# Fitting a helical minibinder to HypB

How can a small helical protein cover a surface that is oily in some places and charged in others? This site on the bacterial hydrogenase nickel incorporation protein HypB combines arginine-bearing helices, hydrophobic side chains and loops with exposed backbone. A binder must bury the nonpolar parts without stranding polar groups.

The target sequence: MCESCGCGERSLRVEVAREILSRNKEVAERNRAWFQRLGVKAVNLVGSPGAGKTTLIEATARALSGRRLAVIEGDPETRRDAERLESLGIPVAAVTTGGVCHLDAAMVHRAFHELAGPPPEILFIENVGNLLCPADFDLGEELSVVVLSVTEGEDKPEKYPQAFRRARALVLTKLDLLPYVDFDPEKVAERARRINPEIEIFRVSARTGEGLEEWVKFLLE

The starting binder, 64 residues long: MSEKIMKMFKKVAEKFEKKLENAESDEEYEEVFQDMIILNGLYRYSEETGDEEVVEEMLKQMLQ

All structures and binding effects here are computed, not measured. Each mutant is built on and compared with the template, the best design so far. Replacements are always in the binder.

## Gln34→Ile

Gln34, on the binder's second helix, rests against target Val14. Would Gln34→Ile be expected to make the binder better?

Probably, yes, and by a large margin, so this mutant becomes the template. Ile34 packs against target Arg13, while binder Glu30 and Glu31 gain salt bridges to target Arg10 and Arg13, respectively. Isoleucine may cover the arginine's hydrocarbon stem and help position its charged tip.

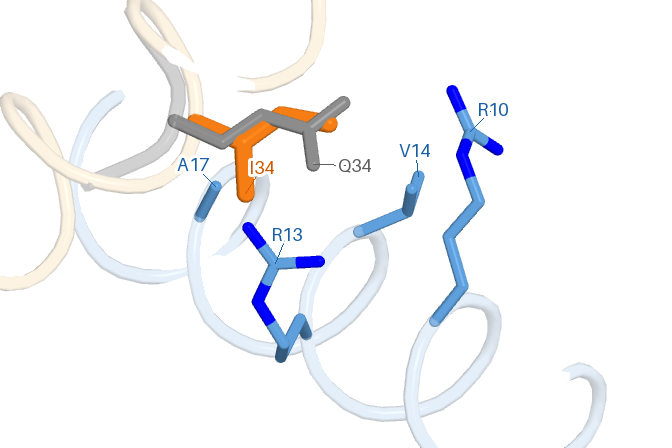
Gln34→Ile beside target Arg10, Arg13, Val14 and Ala17, with the old side chain gray, the new one orange and target residues blue. Each close-up shows one of several predicted models, with close polar atoms joined by dashes; a bond that most other predictions lack is treated as absent in the text.

## Ala13→Tyr

Ala13, on the first helix, just grazes target Gly99. How would Ala13→Tyr change the binder's engagement with the target?

Predicted engagement is about the same, so alanine stays. The ring reaches target Val100, Cys101 and His102, but binder Met6, Phe9 and Phe33 lose contacts, which may cancel the gain.

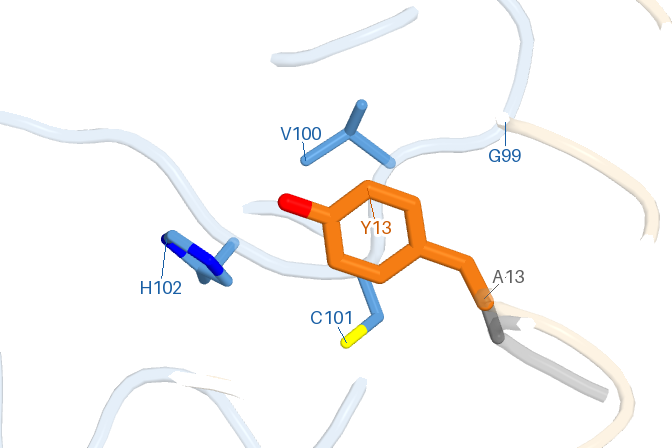
Ala13→Tyr with target Gly99, Val100, Cys101 and His102.

## Asp35→Glu + Tyr43→Ser

On the second helix, Asp35 forms a salt bridge with target Arg13. Tyr43 hydrogen-bonds to the backbone of target Thr96 and Thr97 and packs against Thr97, Val100 and Met107. In the model, does Asp35→Glu + Tyr43→Ser tighten or loosen the complex?

It loosens the complex, and neither replacement is kept. Glu35 preserves the bridge, though binder Glu31 loses its own to Arg13, and Ser43 scarcely reaches the loop. Losing the ring is a plausible cause, but the replacements are not tested separately.

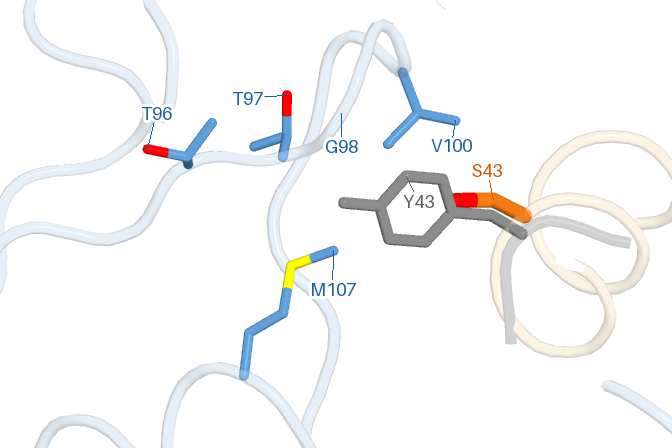
Tyr43→Ser with target Thr96, Thr97, Gly98, Val100 and Met107.

## Glu17→Met

Glu17, on the first helix, brushes target Cys101. Is the predicted effect of Glu17→Met on affinity enhancing, neutral or detrimental?

Neutral, and the template stands. Methionine lies against target Cys101, Asn130, Leu132 and Cys133, while binder Phe9 and Phe33 lose contacts. The new packing may simply offset the old.

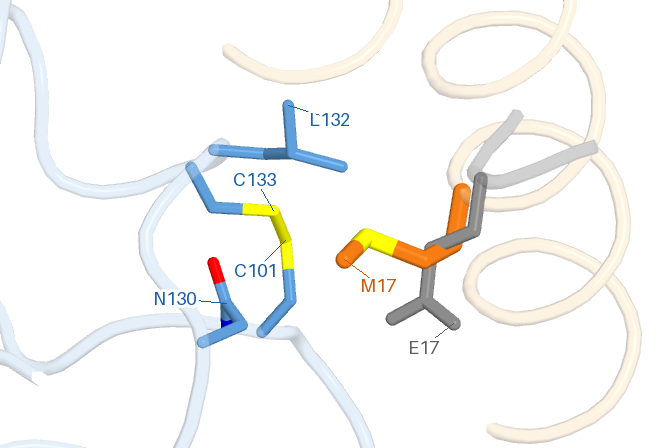
Glu17→Met with target Cys101, Asn130, Leu132 and Cys133.

## Glu47→Arg

Glu47, late in the second helix, forms a salt bridge with target Arg110. Does Glu47→Arg help or hurt?

It hurts badly in the prediction and is discarded. Arg47 puts positive charge next to Arg110, and binder Arg44 loses its bridge to target Asp104. Repulsion probably unsettles this end of the interface.

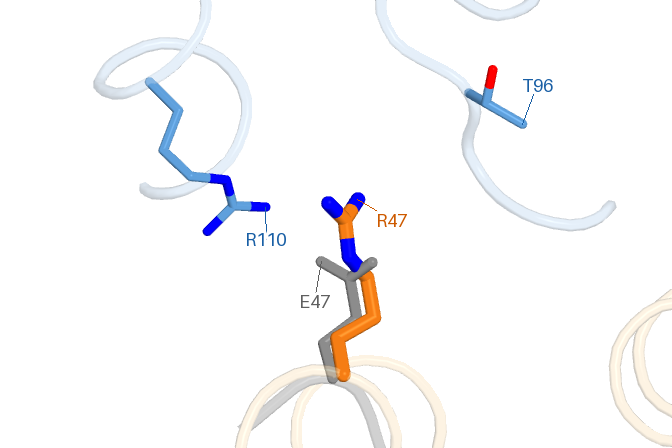
Glu47→Arg with target Thr96 and Arg110.

## Glu31→Lys

Glu31, on the second helix, packs against target Arg10 and forms salt bridges with Arg10 and Arg13. Does Glu31→Lys reduce the binder's affinity?

Yes, computed affinity falls, so glutamate stays. Lys31 finds no lasting contact, presumably because a positive side chain cannot pair with these arginines.

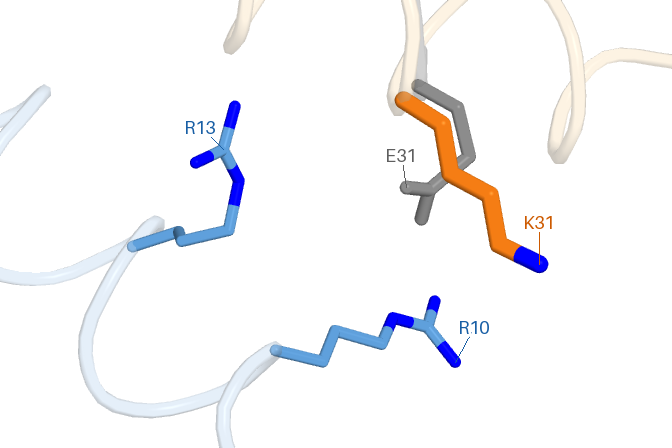
Glu31→Lys with target Arg10 and Arg13.

## Leu20→Tyr + Phe33→Ile

Leu20, on the first helix, touches target Leu132, and Phe33, on the second, touches target Gln162. Would Leu20→Tyr + Phe33→Ile make the binder better?

Probably, yes. The prediction improves, and both replacements enter the template. Tyr20 packs against target Leu132, Lys159 and Tyr160 and hydrogen-bonds to the Lys159 backbone. Ile33 only skims target Leu132 and Asp136, while binder Met36 gains contact with Leu132. Tyrosine suits a spot offering both nonpolar surface and backbone, but the gain belongs to the pair.

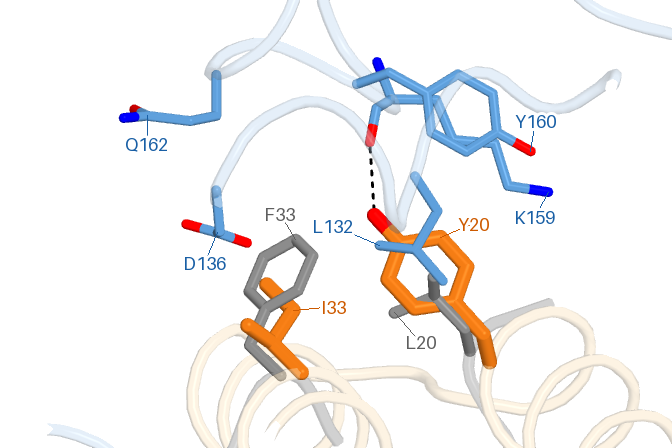
Leu20→Tyr + Phe33→Ile with target Leu132, Asp136, Lys159, Tyr160 and Gln162.

## Glu31→Asp

Glu31 still pairs with target Arg10 and Arg13. How would the shorter acid of Glu31→Asp change engagement?

It leaves modelled engagement essentially unchanged and is not adopted. Asp31 keeps the bridge to Arg10 and meets Arg13 through a hydrogen bond involving backbone. Taken with the lysine mutant, this suggests that charge matters more here than length.

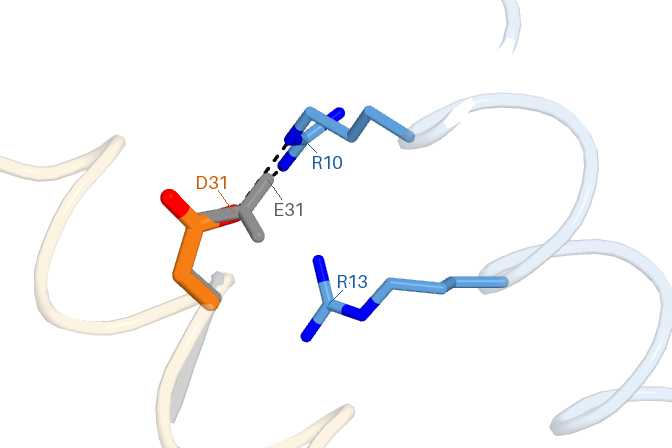
Glu31→Asp with target Arg10 and Arg13.

## Lys10→Arg

Binder Lys10, on the first helix, lies against target Gly99. In the model, does Lys10→Arg tighten or loosen the complex?

Neither, so lysine remains. Arginine touches the same glycine, and one long, positive side chain seems to serve as well as the other.

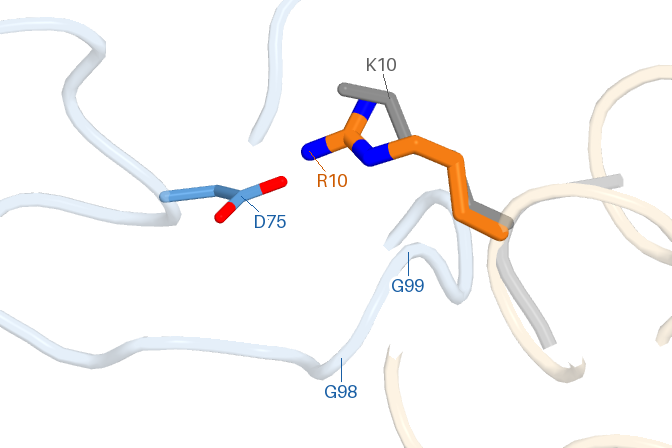
Binder Lys10→Arg with target Asp75, Gly98 and Gly99.

## Asp35→Leu + Glu48→Leu

On the second helix, Asp35 forms a salt bridge with target Arg13, and Glu48 with target Arg23. Is Asp35→Leu + Glu48→Leu expected to enhance affinity, leave it alone or harm it?

It is strongly detrimental in the prediction, and both acids stay. Leu35 hardly meets Arg13, Leu48 has no stable partner, and binder Glu31 lets go of target Arg10. Lost charge pairing is the likely cause, though each replacement's share is unknown.

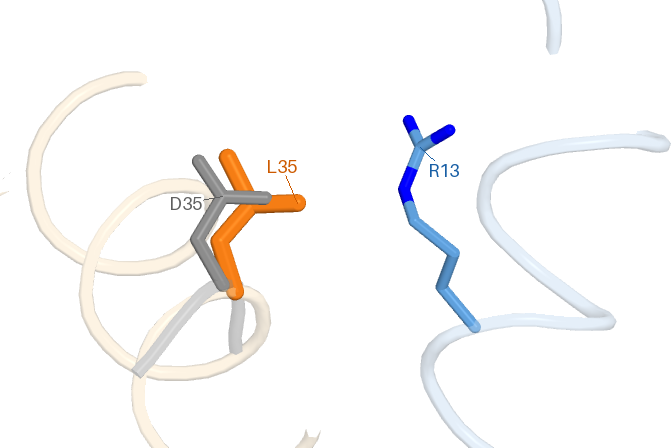
Asp35→Leu with target Arg13.

## Arg44→Gln

Arg44, on the second helix, forms a salt bridge with target Asp104 but also sits near the positive Arg110. Does Arg44→Gln help or hurt?

It is predicted to hurt and is dropped. Gln44 makes only glancing contact with target Asp104, Ala106, Met107 and Arg110, and binder Asn40 loses its hold on target His102. The bridge appears to be worth more than relief from the nearby like charge.

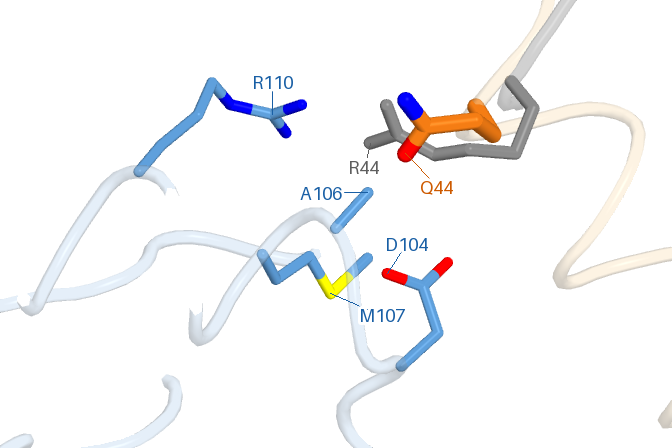
Arg44→Gln with target Asp104, Ala106, Met107 and Arg110.

## Asn40→Gln

Asn40, midway along the second helix, hydrogen-bonds to target His102 and Asp104 and packs against His102 and Phe137. Does Asn40→Gln reduce affinity?

No, predicted affinity rises, and this mutant becomes the template. Gln40 keeps the Asp104 bond and Phe137 contact and bonds to the His102 backbone, while binder Arg44 gains packing against target Ala106. The extra methylene may let the amide reach a better bonding geometry.

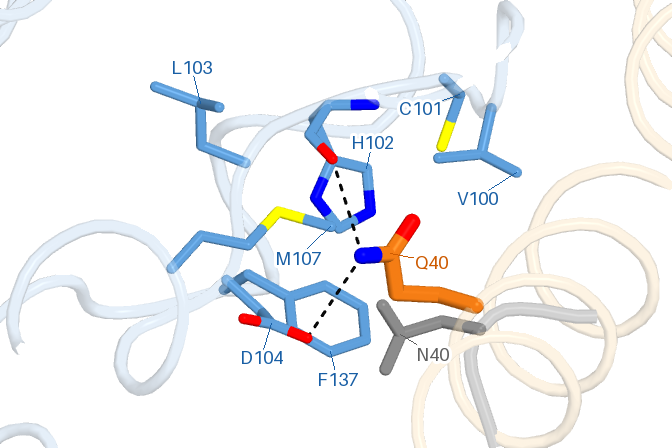
Asn40→Gln with target Val100, Cys101, His102, Leu103, Asp104, Met107 and Phe137.

## Lys10→Tyr + Glu21→Tyr

On the first helix, Lys10 now shares a backbone-to-backbone hydrogen bond with target Gly98, and Glu21 lightly touches target Lys159. Would Lys10→Tyr + Glu21→Tyr make the binder better?

Probably not. It looks worse in the model, and neither is retained. Tyr10 keeps the bond and packs against target Gly98 and Gly99, while Tyr21 only grazes Lys159 and Tyr160. These contacts do not explain the decline or show which replacement causes it.

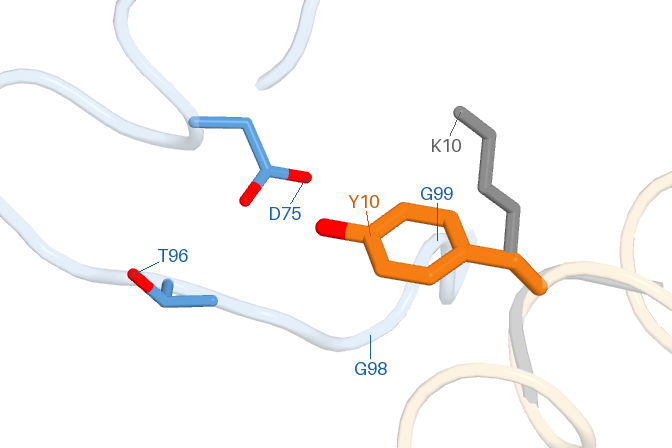
Lys10→Tyr with target Asp75, Thr96, Gly98 and Gly99.

## Tyr20→Arg

Tyr20 packs against target Leu132 and Tyr160 and bonds to the Lys159 backbone. How would Tyr20→Arg change engagement?

It weakens predicted engagement, so tyrosine stays. Arg20 retains the Leu132 contact and the backbone bond but loses Tyr160. That suggests the aromatic packing matters, although positive charge near target Lys159 could also contribute.

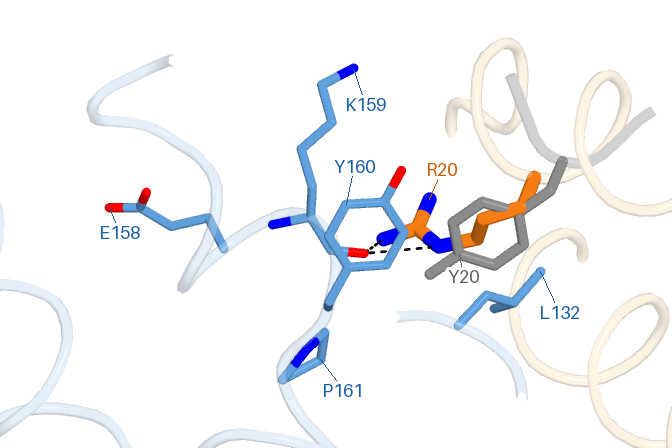
Tyr20→Arg with target Leu132, Glu158, Lys159, Tyr160 and Pro161.

## Met6→Gln

Met6, early in the first helix, rests on target Gly98. In the model, does Met6→Gln tighten or loosen the complex?

Neither, and methionine is kept. Gln6 has only faint contact with Gly98, so the original packing probably contributes little.

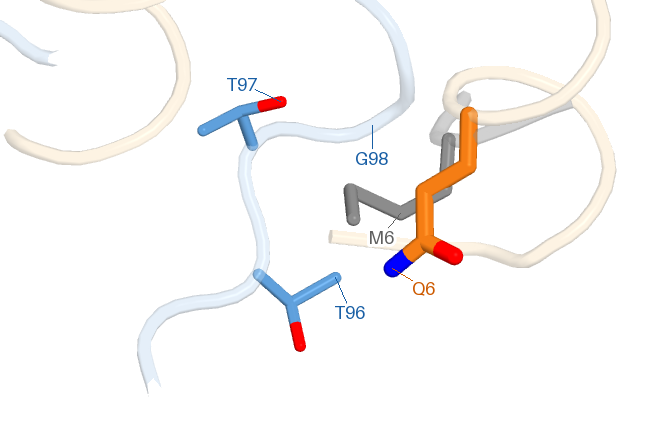
Met6→Gln with target Thr96, Thr97 and Gly98.

## The resulting design

The best design carries Leu20→Tyr + Phe33→Ile + Gln34→Ile + Asn40→Gln. It is predicted to be far better than the start, and its interface is modelled with confidence.

Its sequence: MSEKIMKMFKKVAEKFEKKYENAESDEEYEEVIIDMIILQGLYRYSEETGDEEVVEEMLKQMLQ

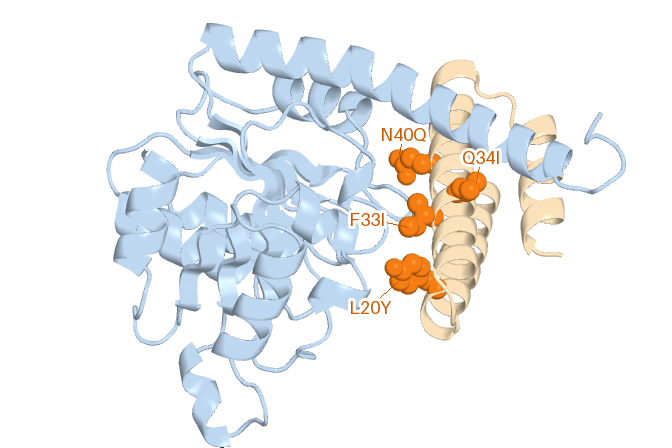
The final complex, with the target pale blue, the binder pale orange and side chains that differ from the start as orange spheres.

## What does HypB want from a binder?

The predictions favor a second helix that carries most of the interface. Facing target Arg10 and Arg13, they favor acids at binder positions 30, 31 and 35 beside a nonpolar Ile34. Binder Met36, Ile37 and Ile38 add hydrophobic packing, though they were never varied.

Further along, the models favor Gln40 for hydrogen bonds to target His102 and Asp104, Arg44 to pair with Asp104, and probably Tyr43 against the Thr96–Val100 loop. Glutamate is preferred to arginine at binder position 47, although its bridge to target Arg110 is not among the final model's contacts. On the first helix, Tyr20, introduced with Ile33, suits target Leu132 and Tyr160.

The predictions argue against positive charge at binder positions 20, 31 and 47, against giving up Arg44, and against replacing the acids at 35 and 48 together with leucine. Extra packing from positions 13 and 17 brings no computed benefit, so a new contact is best judged alongside those it displaces.